User: The target is the bacterial endoribonuclease L-PSP.

Target sequence: MTERRLISTPAAPPAAGPYSQAVTAGNLVFVAGQLPLDLSGAVPEGVEAQTRQSLANVTAVLDAAGASAASVLKTTVFLKNMNDFAAMNAVYAEVFGTSLPARSTIEVARLPRDVLVEIECIALSGQA

Starting minibinder: SDENATPEERREVAALRREVERLYRERYGPGKRPSLALRTSLENAKSAAERLRVLRAARRRVRQR

The predicted pose of the binder on its target:
């Protein structure tokens, strides 16, 4: 039976509710959707800064789980406004432009804290 | 730099950043850099006050067991 483990790290914003920053099952890592909160809990202005912060938070959680951007299999990008796609995608390419995980990008009616972007991912840990 | 930060505020930010970096090395090992989340938080901040809030939160988090 694959052991289920909860991941928590002070290197990313704390979970703001009844969930973990990530959960692992064997070498599969499920990273909770990362709001673009800085470590003080504030949201930077604009979709570019918010995308950078969300991805930086994802990266910190991946590191704590023994994974990295290079081992991500799938991302899901939630946008408040699809007109922000190009600005989001330019920043996203800085992180994933080489590893090229599968991706869904969708427009949503509303995000927590009325943020412009939220990103979650599934990754592999322990990859050499 | 923060365009409106006083010299005192700049010194305070710098000192606290060094303390947080030291605490990260102590907890995570020599050669460990502050996380990308912390660095991005500091880069996105627009004032010394915002940077101090980020650094104080990071210090609190890294000291927790």
């Amino acid at each position: 039976m694959t052991e289920r483990r909860l991941i928590s790290t002070p290197a990313a914003p704390p979970a703001a509710g009844p969930y973990s920053q990530a959960v692992t099952a064997g070498n599969l890592v499920f990273v909770a959707g990362q709001l673009p909160l800085d470590l003080s809990g504030a949201v930077p202005e604009g979709v570019e800064a918010q995308t950078r912060q969300s991805l930086a938070n994802v990266t910190a959680v991946l590191d704590a789980a023994g994974a990295s951007a290079a081992s991500v299999l799938k991302t899901t990008v939630f946008l408040k406004n699809m007109n922000d796609f190009a600005a989001m995608n330019a920043v996203y390419a800085e992180v994933f432009g080489t590893s090229l995980p599968a991706r869904s990008t969708i427009e949503v009616a509303r995000l927590p804290r009325d943020v412009l972007v939220e990103i979650e991912c599934i990754a592999l840990s322990g990859q050499a | 730099s923060d365009e409106n930060a006083t010299p005192e505020e700049r010194r305070e930010v710098a000192a606290l950043r060094r303390e947080v970096e030291r605490l990260y090395r102590e907890r995570y090992g020599p050669g460990k850099r502050p996380s990308l989340a912390l660095r991005t938080s500091l880069e996105n901040a627009k004032s010394a006050a915002e940077r101090l809030r980020v650094l104080r939160a990071a210090r609190r988090r890294v000291r927790q067991r």

Expert: All structures and binding outcomes here are computed, not measured.

User: After L36Y, does the binder hold the target more or less avidly?

Expert: Far less avidly, the prediction suggests. Leu36, in the binder's second helix, rests against target Ala56 and Thr59. With tyrosine, no reliable bound arrangement emerges, perhaps because a rigid ring fits this helical surface less well than leucine. The starting design remains the reference.

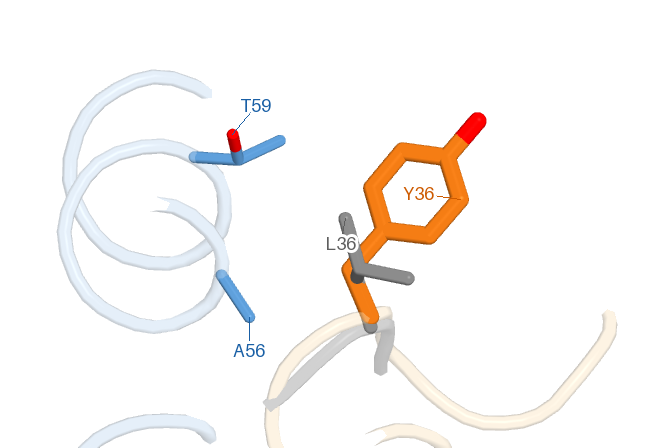
L36Y beside target Ala56 and Thr59, with the old side chain gray, the new one orange and target residues blue. Here and below, any dashes link polar atoms that lie close in one sampled model; the discussion ignores those that don't recur across predictions.

User: Would dropping T40V from the panel mean missing a better binder?

Expert: Yes, keep it; it is predicted to bind better and becomes the reference. In the binder's second helix, threonine and valine both contact target Arg52, Gln53 and Ala56. Replacing a hydroxyl with a methyl preserves the shape and probably suits the nonpolar parts of those residues. Binder Lys46 also gains a salt bridge to target Glu45.

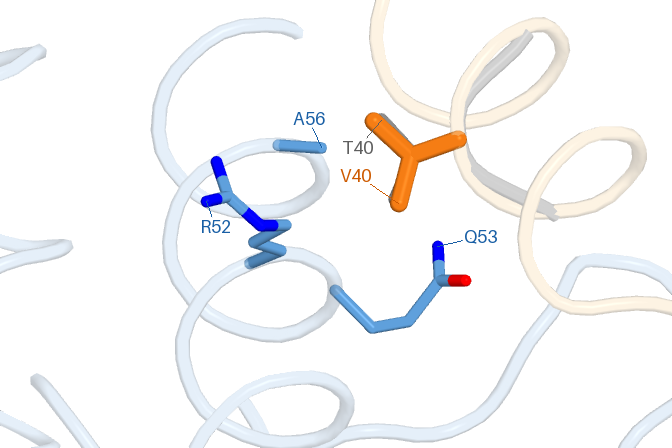
T40V with target Arg52, Gln53 and Ala56.

User: Is R27W/A57Y favourable for binding?

Expert: It is predicted to be neutral, so the reference stays. In the binder's first helix, Arg27 grazes target Pro10, whereas tryptophan lies against Thr9 and Pro10. In its third helix, Tyr57 meets target Ser40 as alanine does. Binder Tyr24 and Tyr28 also gain contact with target Ala11, but the added contacts bring no clear benefit.

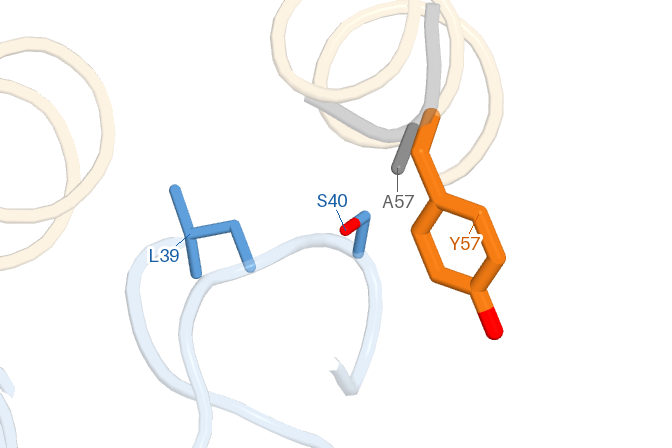
A57Y with target Leu39 and Ser40.

User: How does A37F alter recognition of the target?

Expert: Predicted recognition worsens sharply. Ala37, in the binder's second helix, sits against target Asn57 and hydrogen-bonds through its backbone to target Gln53. The variant cannot be placed with confidence, suggesting too little room for a phenyl ring.

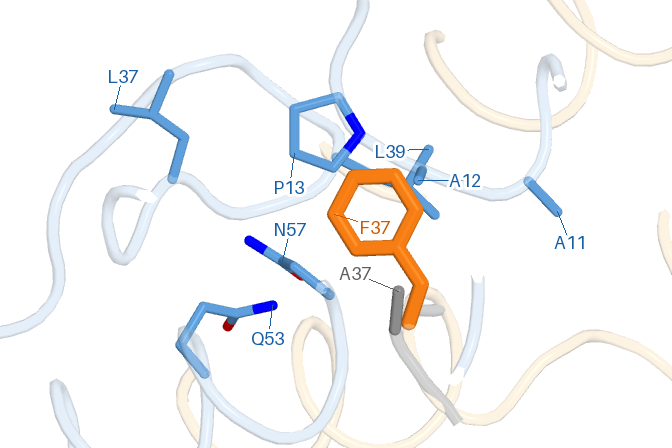
A37F amid target residues including Ala11, Leu39, Gln53 and Asn57.

User: Is P30N something I'd regret ordering?

Expert: No, it improves predicted binding and joins T40V in the reference. Neither residue at this binder loop position contacts the target steadily. Elsewhere, binder Tyr28 gains contact with target Ala11 and binder Arg33 with target Thr59 and Asp63, while binder Ser35 loses its packing and hydrogen bond with target Ala11. Removing proline's backbone constraint may let the neighbouring helices settle differently.

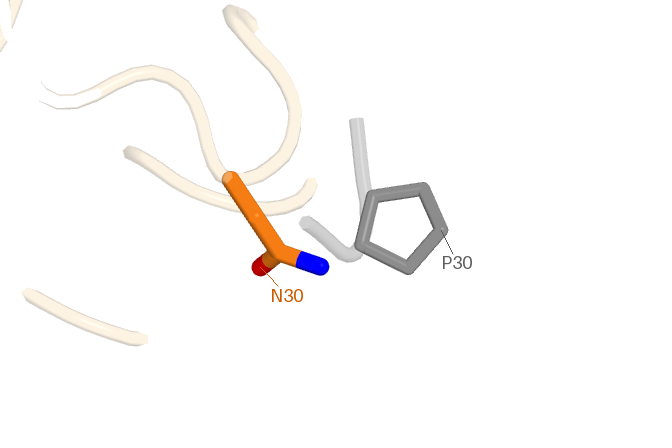
P30N, with the old binder overlaid on the new pose and no target residue near enough to draw.

User: Does Y24V/V62Y make binding more or less avid?

Expert: Apparently neither; computed binding is about the same, and the reference stands. In the binder's first helix, Val24 gives up tyrosine's faint contact with target Pro10, Ala11 and Leu39. In its third, Tyr62 leans on target Pro10, which valine only brushes. The contact changes seen with P30N also reverse. Gains and losses may cancel, but this trial cannot separate them.

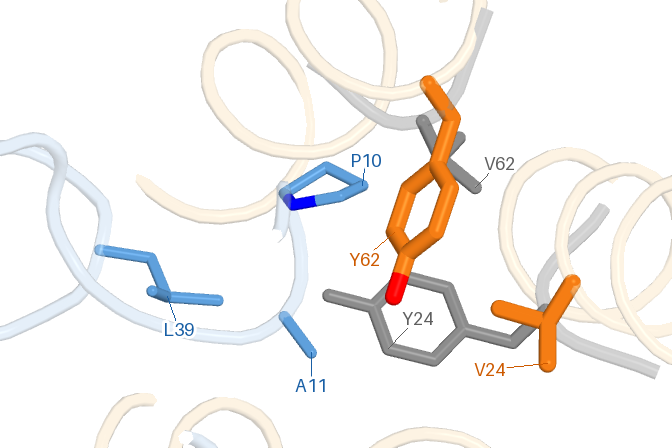
Y24V/V62Y with target Pro10, Ala11 and Leu39.

User: Would I miss a better binder by leaving out L36F?

Expert: No, drop it; predicted binding declines steeply. Phenylalanine keeps leucine's contacts with target Ala56 and Thr59, but binder Arg33 loses target Thr59 and Asp63, and binder Pro34 also loses Asp63. Binder Tyr24 gains contacts with target Pro10 and Ala11, to little avail. Since tyrosine also fares badly here, the ring itself is the likely problem.

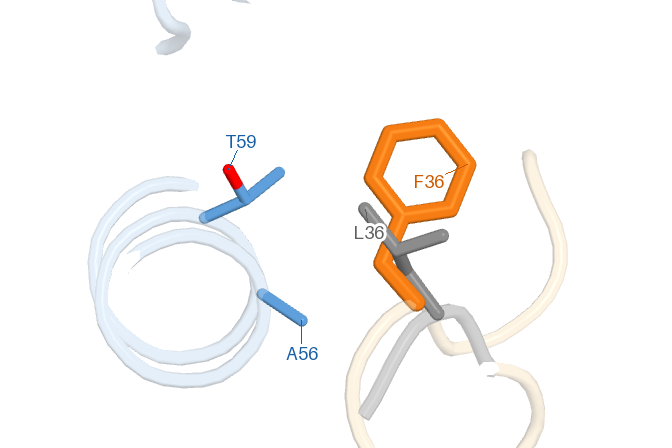
L36F with target Ala56 and Thr59.

User: Could you say whether S41N is a favourable mutation?

Expert: It is strongly unfavourable in the prediction. Ser41, in the binder's second helix, touches target Asp38 and hydrogen-bonds to target Gln53 and the backbone of target Leu39. Asparagine yields no dependable complex. Although polar, its longer amide probably cannot fit where the small hydroxyl does.

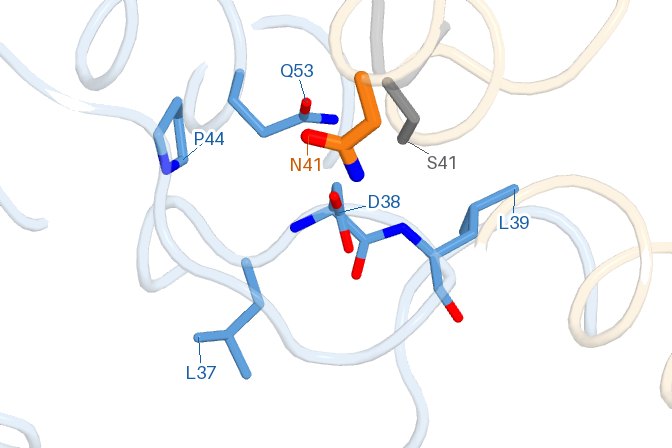
S41N overlaid on the earlier pose, near target Asp38, Leu39 and Gln53.

User: What does P34M/S41Y do to recognition?

Expert: Modelled recognition becomes much worse. In the reference's second helix, Pro34 rests on target Asp63, while Ser41 bonds to target Leu39 and Gln53. The variant has no convincing bound position. Crowding by tyrosine would agree with the S41N result, though the methionine may contribute too.

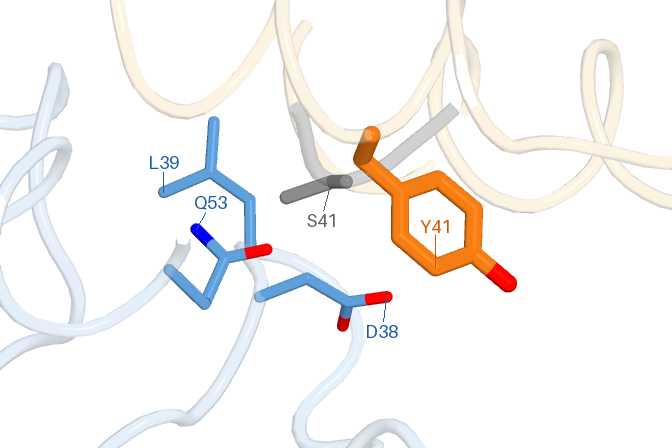
S41Y with target Asp38, Leu39 and Gln53.

User: Would I regret ordering A37M, binding-wise?

Expert: Probably; expected binding gets far worse. Binder Ala37 now nestles against target Ala56 and Asn57, with its backbone bonded to target Gln53. Methionine leaves the binder's placement uncertain. A flexible chain thus fares badly just as phenylalanine does, which points to a size limit.

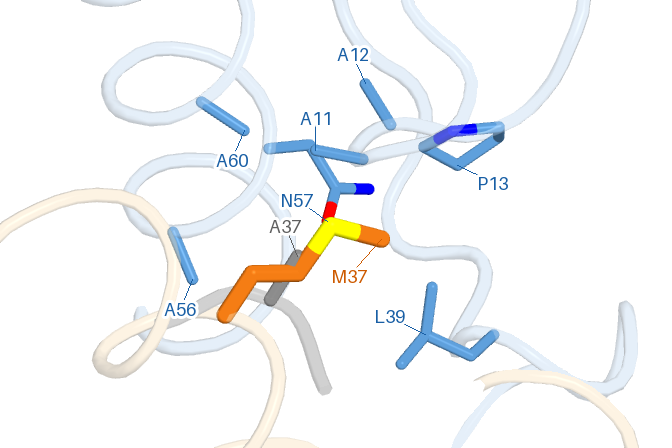
A37M amid target residues including Ala11, Ala56, Asn57 and Ala60.

User: With A58R, is the target bound more or less avidly?

Expert: Much less avidly, by prediction. Ala58, in the binder's third helix, only skims target Leu39, and arginine gives no trustworthy pose. A long, charged side chain may be hard to accommodate beside that hydrophobic residue.

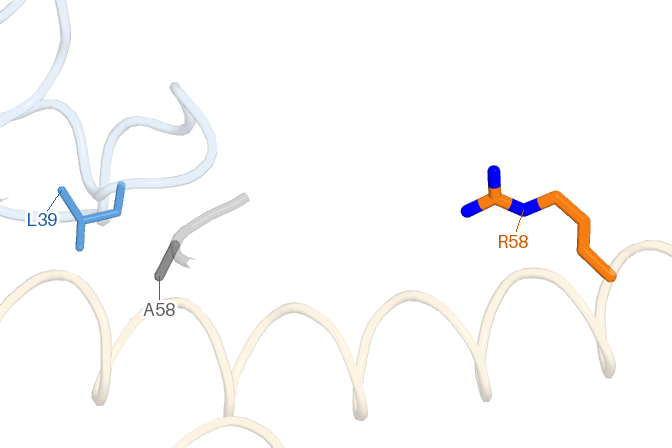
A58R overlaid on the earlier pose, with target Leu39.

User: If I skip V62R, am I passing over a better binder?

Expert: No, skip it; computed binding falls a long way. Binder Val62 lightly touches target Pro10, and with arginine no clear binding arrangement appears. So slight a contact does not explain the loss. Tyrosine is tolerated here alongside Y24V, so charge may matter more than bulk.

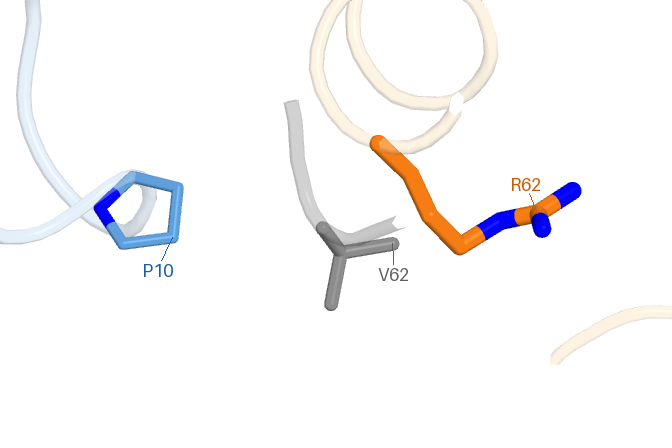
V62R with target Pro10.

User: Does R53P/A57I count as favourable?

Expert: No, it is predicted to be very unfavourable. In the binder's third helix, Arg53 grazes target Ser40 and Ala57 sits against it. The variant has no well-defined pose. Proline could disrupt the helix, and the tolerance of Tyr57 alongside R27W argues against bulk alone, but neither mutation is tested singly.

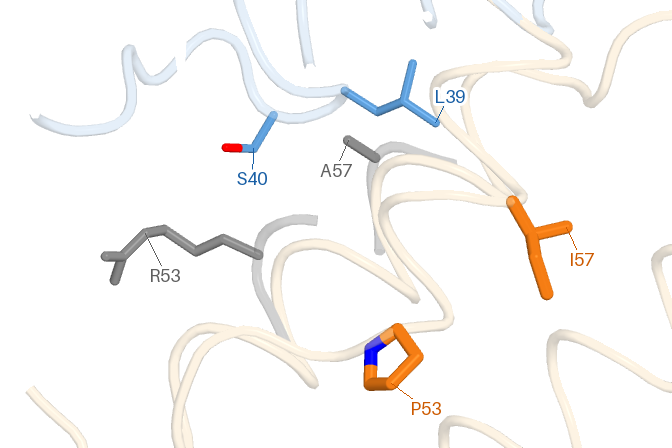
R53P/A57I overlaid on the earlier pose, with target Leu39 and Ser40.

User: How does recognition change with V40M?

Expert: It worsens greatly in the prediction. Binder Val40 fits against target Arg52, Gln53 and Ala56, whereas methionine produces no reliable complex. Being hydrophobic seems insufficient here; the side chain probably needs to be compact too.

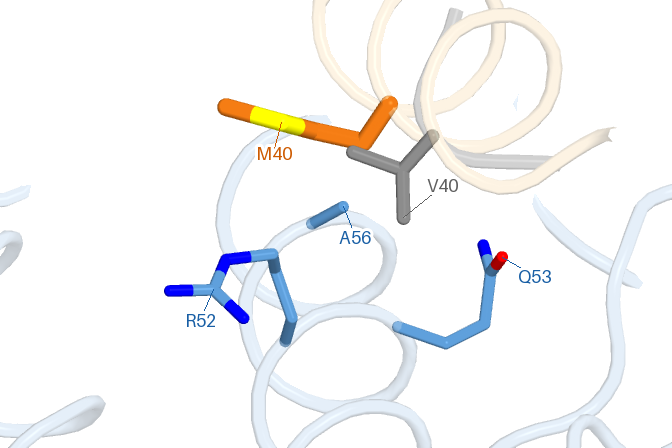
V40M with target Arg52, Gln53 and Ala56.

User: Is V40T an order I'd regret?

Expert: Probably; predicted binding is far worse. Restoring threonine keeps the contacts with target Arg52, Gln53 and Ala56, but binder Arg33 and Pro34 lose their hold around target Asp63. Binder Tyr24, Tyr28 and Ser35 instead gain contacts at target Pro10 or Ala11. The reversal supports the inference that this patch prefers a methyl to a hydroxyl, which is costly to shield from water.

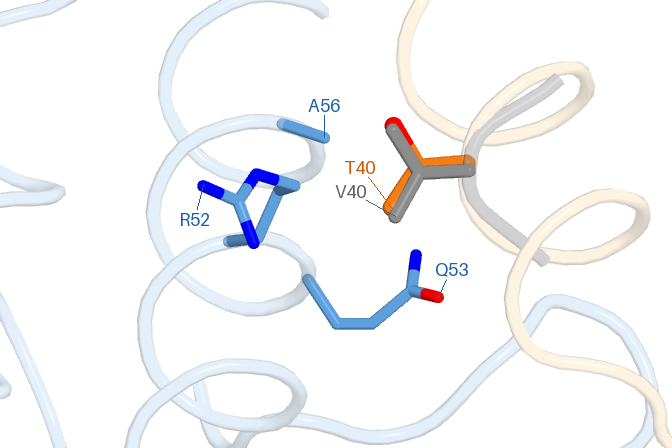
V40T with target Arg52, Gln53 and Ala56.

User: After R33G/S35A, is binding more or less avid?

Expert: More avid, the prediction suggests, and both mutations enter the reference. Early in the binder's second helix, Arg33 lies against target Thr59, Asp63 and Ser68, while glycine only brushes target Ala56, Thr59, Ala60 and Asp63. Binder residue 35 has no steady contact before or after.

Binder Pro34 gains packing with target Ala11, and binder Ser41 with target Leu39. The backbones of binder Ala37 and Ser41 lose hydrogen bonds to target Gln53, and binder Arg61 loses its bond to target Thr9. Closer packing may outweigh those losses, but neither mutation can be credited alone.

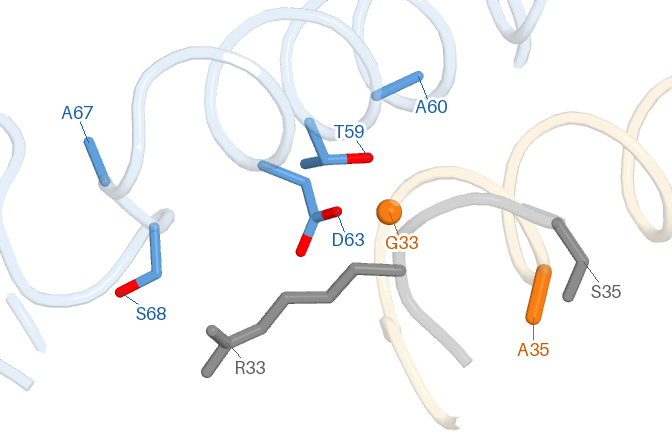
R33G/S35A with target Thr59, Ala60, Asp63, Ala67 and Ser68.

User: Would cutting L38E from the panel cost me a better binder?

Expert: No, cut it; modelled binding declines severely. Leu38, in the binder's second helix, makes hydrophobic contact with target Leu39. Glutamate leaves the pose unresolved, plausibly because it puts a charge against that nonpolar side chain.

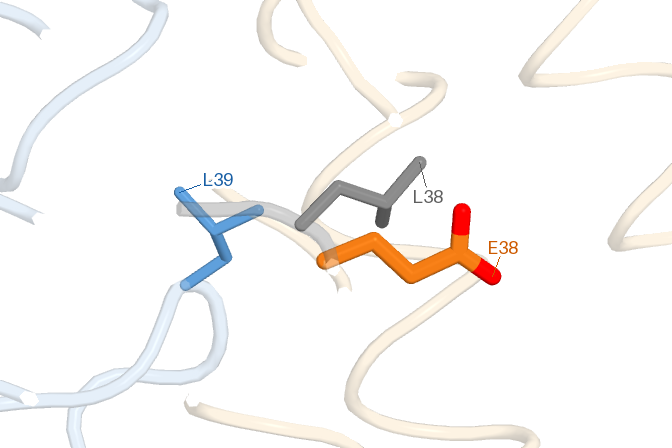
L38E overlaid on the earlier pose, with target Leu39.

User: Is L38I a favourable change?

Expert: No, predicted binding is far worse. Isoleucine scarcely reaches target Leu39, which leucine packs against. Binder Ala37 also loses contact with target Ala56, and binder Ser41 with target Asp38. Branching closer to the backbone seems to disturb the fit even when size and hydrophobicity are preserved.

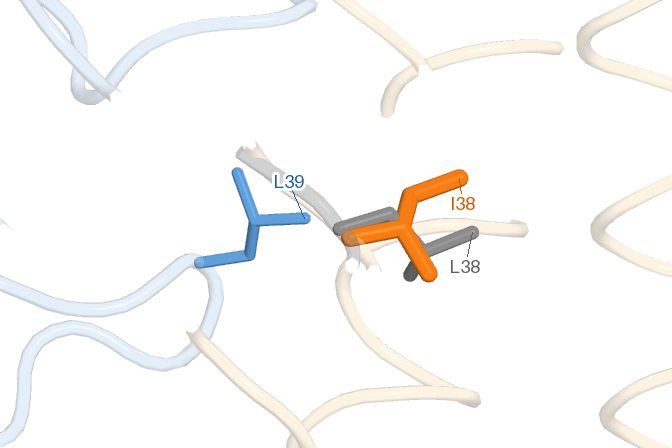
L38I with target Leu39.

User: Which design comes out best overall?

Expert: The one carrying P30N/R33G/S35A/T40V, which is predicted to bind far better than the start and has a confidently modelled interface.

Its sequence: SDENATPEERREVAALRREVERLYRERYGNGKGPALALRVSLENAKSAAERLRVLRAARRRVRQR

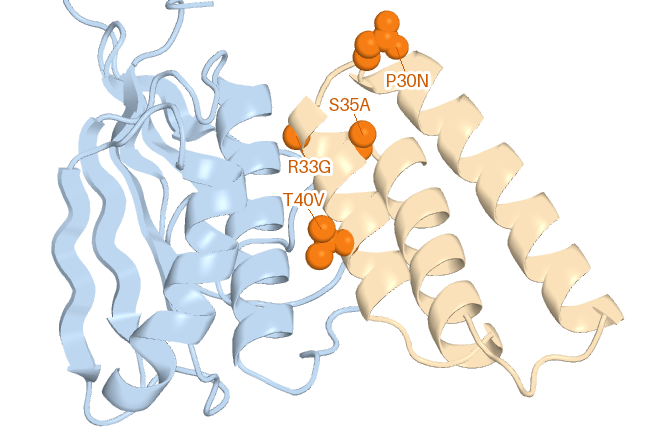
The whole final complex, with the target pale blue, the binder pale orange and side chains that differ from the start as orange spheres.

User: What does this target want from a binder?

Expert: The predictions favour a closely fitted second helix with nonpolar side chains of particular shapes: Leu36 against target Ala56 and Thr59, a small Ala37 against target Ala56, Leu38 against target Leu39, and a compact Val40 against target Arg52, Gln53 and Ala56. Polar residues complete that face. Binder Ser41 and Asn44 hydrogen-bond to target Gln53 and to the backbones of target Leu39 and Ala49, respectively.

Around this centre, binder Arg27, Tyr28 and Pro34 meet the target loop at Pro10 and Ala11, binder Arg61 bonds to that loop's backbone, and binder Ala57 rests on target Ser40. The roles of binder Tyr28, Asn44 and Arg61 are inferred from contacts alone. The predictions also favour Asn30 in the binder's loop, and Gly33 together with Ala35.

On the binder, they argue against aromatic rings at 36, larger residues at 37 or 41, glutamate or isoleucine at 38, threonine or methionine at 40, arginine at 58 or 62, and Pro53 paired with Ile57. Some aromatic substitutions at the edges are tolerated without predicted gain, while the centre favours small or aliphatic side chains that fit precisely.